Designing a nanobody against a GyrI-like protein

The target is a GyrI-like domain-containing protein from Paenibacillus: MELYILENTRTNNFIDPDMYSKITGIWQNVQGRPEVANMVIYGVYHNYESNYKGDYDLSIATSSFNTAKKLTVSEQGYTIFKVDRSKENGVFEAWQHIWALEESGELDRTYTLDYEKYDVNGEIEIFIAVNRD

The starting nanobody, numbered sequentially along its chain, is: QVQLQESGGGLVQAGGSLRLSCTASGRTDNTYSMGWFRQAPGKEREFVATVLLINDDTDYADSVKGRFTISRDNAKNTVYLQMNSLKPEDTAVYYCAANAGPGAIPEELKRYWGQGTQVTVSS

The predicted pose of the binder on its target:
Amino acid sequence: MELYILENTRTNNFIDPDMYSKITGIWQNVQGRPEVANMVIYGVYHNYESNYKGDYDLSIATSSFNTAKKLTVSEQGYTIFKVDRSKENGVFEAWQHIWALEESGELDRTYTLDYEKYDVNGEIEIFIAVNRD
Amino acid sequence: QVQLQESGGGLVQAGGSLRLSCTASGRTDNTYSMGWFRQAPGKEREFVATVLLINDDTDYADSVKGRFTISRDNAKNTVYLQMNSLKPEDTAVYYCAANAGPGAIPEELKRYWGQGTQVTVSS
């Protein structure tokens, strides 16, 4: 699957004092584009320094039209976590679950590239790259 | 809707110690970390210490490793920063921070700041 980058930032969830403004800023820029209103949008986590505690790139991307920068994303090798959209903080709860499974050793993440898929119907899925048996 | 209340700042001589406290109130169930940042006059806010709520793992800025210790009391929704061997360069306003809602959705992503507490280290 080829994804075309609309916006990109590099941050850290824990130590970057500008994390909130960086992430909300790239989303605001994407949401200000009228052409994206009816598209599947991807939040792509890549270029990991280490694990979830380290620095990473977040790219907001689309498959619907070309831009100057693209990511080639495998369609295999993911564990898929469906977000419970009935919950106020469903995306956060999904990430907490992912981190808990990783910490317990039940999820063997590769830290190559992970993504959130935001479907036009409002469904959200998180794709976590894992080692195959 | 998380409120953070800091305390414990003040004036201390170099080589001294202070203990900062930060108590979280409100809706804290989606918070994944709490920590401390600081800002000296004319400088950008910088990271000091953090604790992850999933497993109590800690991390520190290199400039404070071995001198500062972050800890928490889950029963009180409180984090502490024990600051030992204080130096004049530790002089800053210290801010508590709480991070909630990781992920790309702006509606769930939150960073909360306390009001700050002044720490002044005289030589």

All structures and effects on binding here are computed rather than measured, and may be mistaken.

What does Ser33→Asn in the binder's CDR1 do? Predicted binding is essentially unchanged. Either side chain rests against target Phe14, so the larger amide appears to add little. Elsewhere, binder Ala104 loses a backbone hydrogen bond to target Tyr45. The starting design stays.

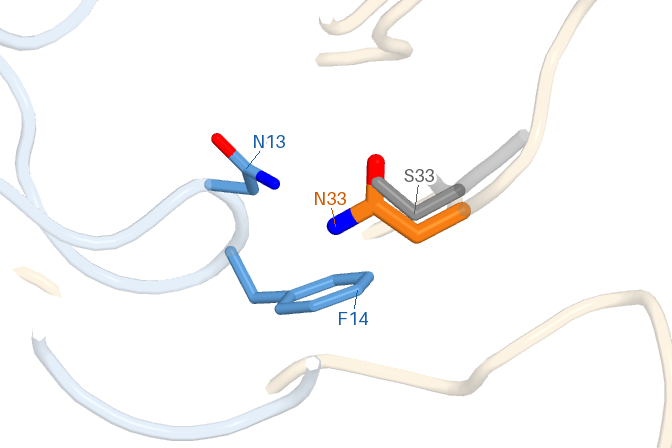
Ser33→Asn beside target Asn13 and Phe14, with the old side chain gray, the new one orange and target residues blue. Here and below, any dashes link polar atoms that lie close in one sampled model; only those that persist from model to model count as bonds in the text.

How do Leu52→Ile in CDR2 and Ala104→Ser in CDR3 fare together? They bring a large predicted gain. Ile52 still touches target Phe14 and Lys53 but leaves Tyr52. Ser104 keeps alanine's backbone hydrogen bonds to target Trp27, Tyr45 and Glu116, reaches Leu58, and bonds through its hydroxyl to Glu116 and Tyr118. Satisfying those polar groups plausibly helps, although this trial cannot divide the credit. Both mutations are carried forward.

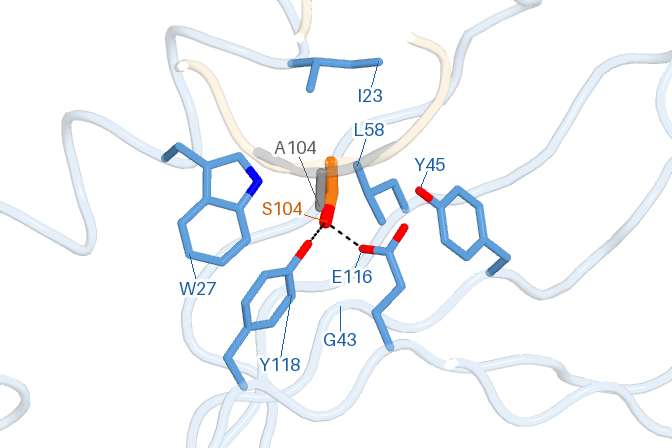
Ala104→Ser among target Trp27, Tyr45, Leu58, Glu116 and Tyr118.

What follows from Ser104→Asn with Leu109→Tyr, both in CDR3? The calculation strongly disfavors the pair. Asn104 abandons serine's partners and bonds instead to the backbone of target Arg85, Lys87, Gly90 and Val91. Tyr109 keeps leucine's contacts with target Met19 and Ile23 but loses Tyr20, and binder Pro102 stops packing against target Phe92 and Trp99. The added bulk at either position may force the loop to rearrange. Neither mutation is kept.

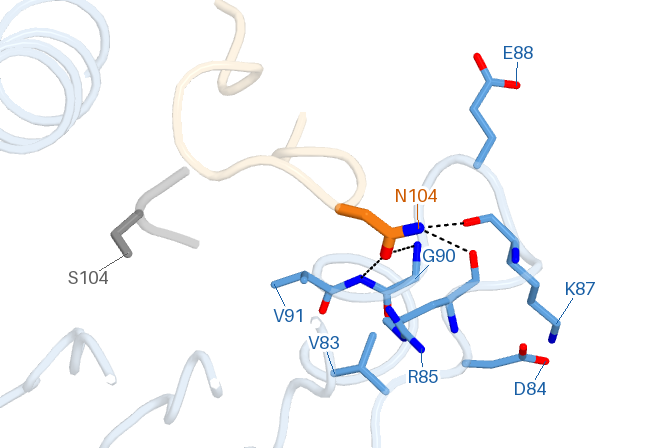
Ser104→Asn near target Arg85, Lys87, Gly90 and Val91, with the old binder laid onto the new pose.

What about Ser104→Gly alone? It is predicted to impair binding. The backbone hydrogen bonds survive, but packing against target Trp27 and Leu58 disappears, along with the hydroxyl's bonds to Glu116 and Tyr118. This suggests that the serine side chain itself contributes, and it stays.

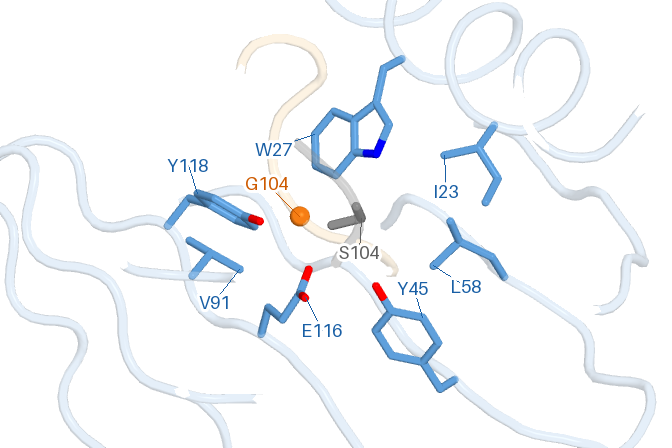
Ser104→Gly amid target Trp27, Tyr45, Leu58, Glu116 and Tyr118.

How does the design respond to Arg27→Gln in CDR1 and Asn55→His in CDR2? The result is a large predicted loss. Arg27's salt bridge to target Glu88 goes, and the neutral glutamine finds no lasting partner. His55 touches target Glu103 without asparagine's hydrogen bond to it. Either missing polar interaction could be responsible, and both mutations are dropped.

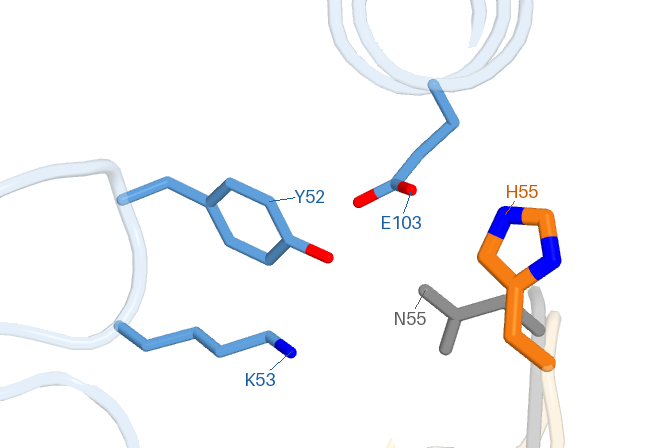
Asn55→His near target Tyr52, Lys53 and Glu103.

What happens with Asn99→Lys in CDR3? This mutation is predicted to impair binding severely. Asn99 hydrogen-bonds to the backbone of target Asn13, whereas the lysine variant cannot be placed reliably. A long, charged side chain may fit poorly here, but there are no dependable contacts to show why. Asn99 remains.

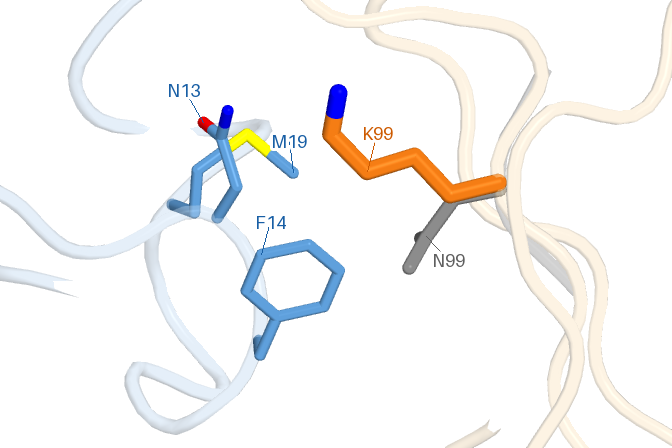
Asn99→Lys with target Asn13, Phe14 and Met19.

And if Asn55→His is paired with Ile52→Asp? The pair is disfavored by the calculation. Asp52 keeps target Phe14, loses Lys53 and hydrogen-bonds to target Tyr52. His55 gives up the bond to target Glu103 for one to Tyr52, and lies against Tyr52, Trp99 and Glu103. These new contacts do not explain the loss, though partly burying a charge beside an aromatic ring may be costly. The best design so far is unchanged.

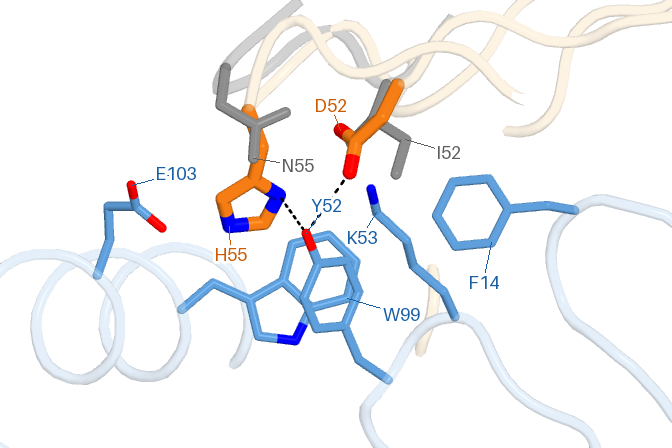
Asn55→His and Ile52→Asp beside target Phe14, Tyr52, Lys53, Trp99 and Glu103.

What is the effect of Gly101→Leu in CDR3? A large loss is predicted. Glycine only grazes target Phe92, while leucine presses against both Val91 and Phe92. However, binder Asn99 loses its bond to the backbone of target Asn13. The loop may need glycine's small size or backbone freedom, and Gly101 is retained.

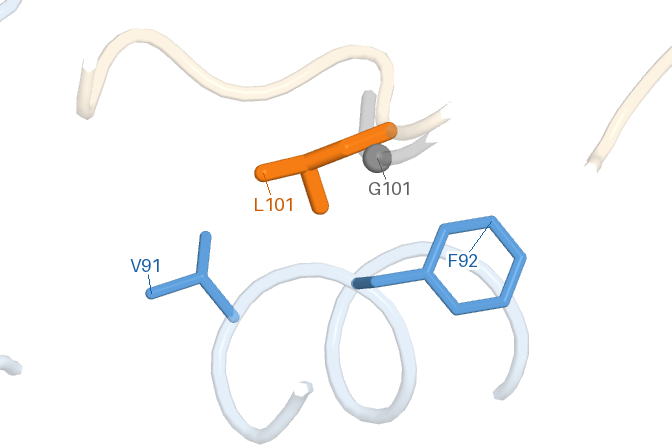
Gly101→Leu next to target Val91 and Phe92.

How does the neighboring mutation Pro102→Leu fare? It is predicted to improve binding. Proline touches target Phe92 and Trp99, and leucine extends this to Trp95 and Gln96, while binder Pro106 picks up target Thr24. Fuller coverage of this aromatic helix face seems to outweigh the loss of binder Asn99's and Glu108's bonds to the target backbone at Asn13 and Gly90, and of binder Ile105's contact with target Val91. Leu102 joins the best design so far.

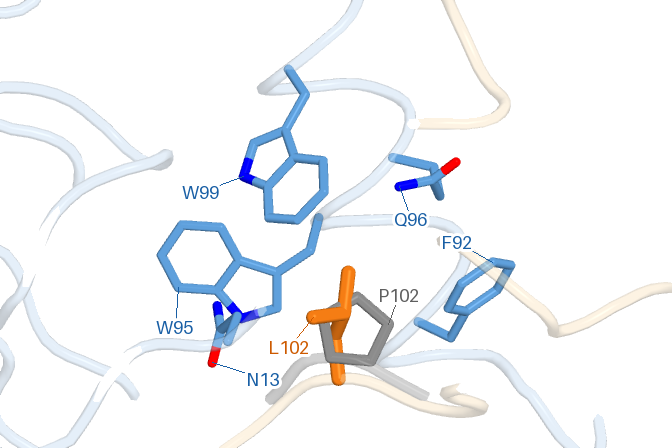
Pro102→Leu against target Phe92, Trp95, Gln96 and Trp99.

What do Asn55→Thr and Gly101→Asn do together? They are strongly disfavored by the calculation. Asn55's hydrogen bonds to target Tyr52 and Glu103 give way to simple contact with Glu103, and Asn101 merely brushes target Asn89 and Phe92. Binder Asn30 also lets go of target Asn89. Lost bonds, a disturbed CDR3 or both could account for this, and the pair is set aside.

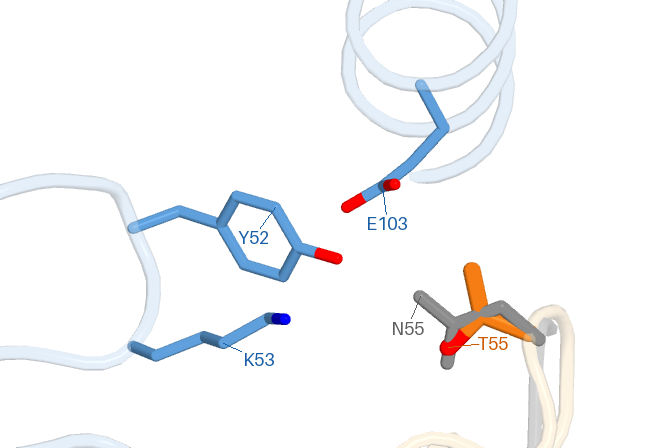
Asn55→Thr near target Tyr52, Lys53 and Glu103.

What comes of Ile105→Asp in CDR3? It yields a predicted gain. Like isoleucine, aspartate lies against target Trp27 and Tyr118, but its backbone also hydrogen-bonds to Tyr118, and binder Ser104 gains a bond to target Tyr45. No salt bridge appears, so the benefit may come from how the loop settles. Asp105 is carried forward.

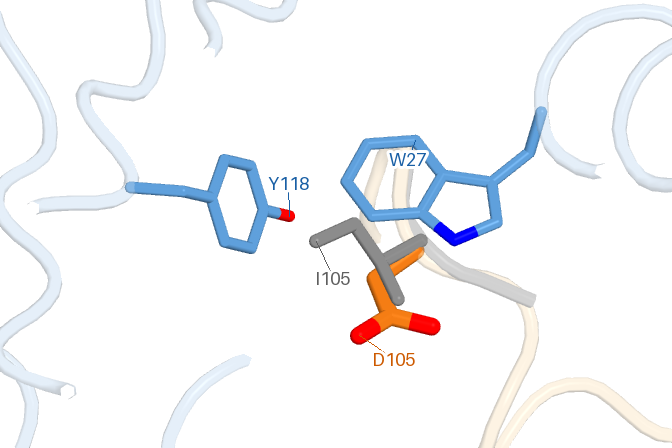
Ile105→Asp beside target Trp27 and Tyr118.

How about Leu102→Met with Gly103→Leu? The predicted loss is large. Leu102 had covered target Phe92, Trp95 and Trp99, while Gly103 lay just within reach of target Ile23, Tyr45, Val91, Trp95, Glu116 and Tyr118. The variant has no trustworthy modelled arrangement. Glycine's enclosed setting suggests little room for leucine, but methionine may share the blame. Neither is adopted.

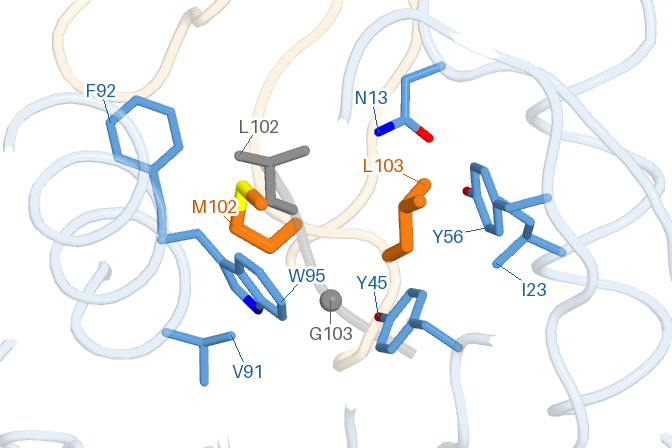
Gly103→Leu and Leu102→Met among target Ile23, Tyr45, Val91, Phe92 and Trp95.

Does Asp105→Gln change anything? It is predicted to impair binding. Glutamine still meets target Trp27 and Tyr118, but the backbone bond to Tyr118 goes, as does the bond binder Ser104 had gained to target Tyr45. Despite some new contacts elsewhere, this supports the idea that aspartate helps seat the loop. Asp105 stays.

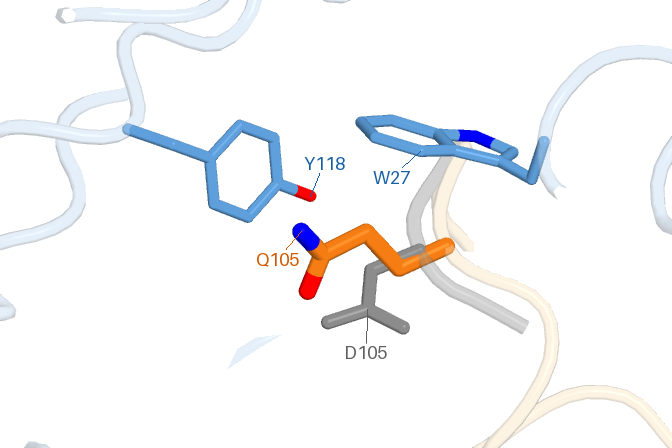
Asp105→Gln beside target Trp27 and Tyr118.

What does Gly101→Tyr bring? It is heavily disfavored by the calculation. The ring reaches target Asn89 and Phe92, where glycine made only a glancing contact with the latter, but binder Asp105 loses its packing against target Trp27 and its backbone bond to Tyr118. As with leucine, a side chain here seems to gain local contact at the expense of the rest of the loop. Glycine is kept.

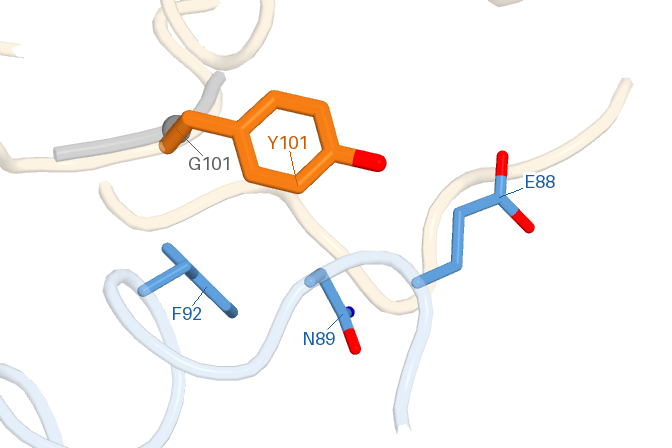
Gly101→Tyr near target Glu88, Asn89 and Phe92.

Where do Asn99→Ala and Pro106→Glu in CDR3 lead? They give a predicted loss. Asn99 by now touches the target only lightly, and Ala99 gains contact with target Tyr20, as do the backbones of binder Ala100 and Gly101. Yet Glu106 only skims target Thr24 and Gln31, where proline sat against Thr24 and Trp27, and binder Ser104 loses a bond to target Tyr45. Proline's packing and rigidity may matter, but the mutations are not tested separately. Both are left out.

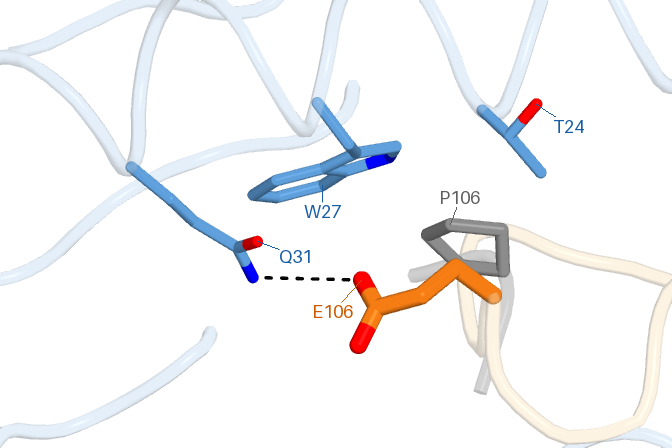
Pro106→Glu near target Thr24, Trp27 and Gln31.

The best design overall combines Leu52→Ile, Pro102→Leu, Ala104→Ser and Ile105→Asp, for a large predicted gain over the start: QVQLQESGGGLVQAGGSLRLSCTASGRTDNTYSMGWFRQAPGKEREFVATVILINDDTDYADSVKGRFTISRDNAKNTVYLQMNSLKPEDTAVYYCAANAGLGSDPEELKRYWGQGTQVTVSS

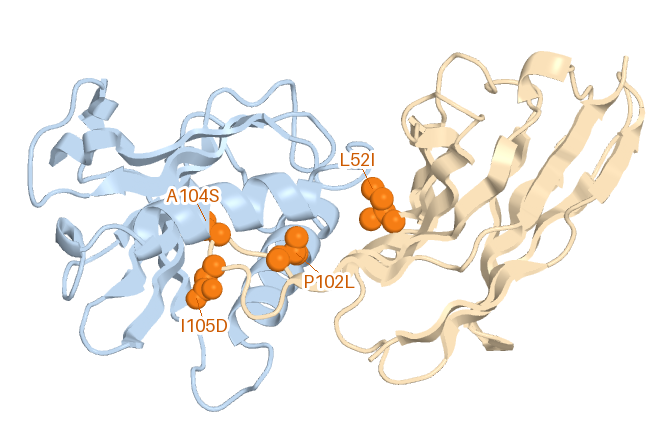
The final complex, with the target pale blue, the binder pale orange and side chains that differ from the start as orange spheres.

Against this target, the predictions favor a CDR3 that combines hydrophobic packing with well-placed hydrogen bonds. Leucine at binder position 102 covers target Phe92, Trp95 and Trp99. A small hydroxyl side chain at 104 meets target Tyr45 and Glu116, and aspartate at 105, beside target Trp27 and Tyr118, is preferred to isoleucine or glutamine.

Around that loop, the favored design keeps binder Arg27 paired with target Glu88, binder Asn55 bonded to target Tyr52 and Glu103, and nonpolar side chains at binder positions 52, 106 and 109, although the evidence for these comes from paired mutations. Binder Tyr32, Phe37 and Phe47 supply aromatic contacts to the target loop from Asn13 to Pro17, but are untested. The predictions argue against lysine at binder position 99, removing the side chain at 104, and adding bulk at Gly101 or, less certainly, Gly103.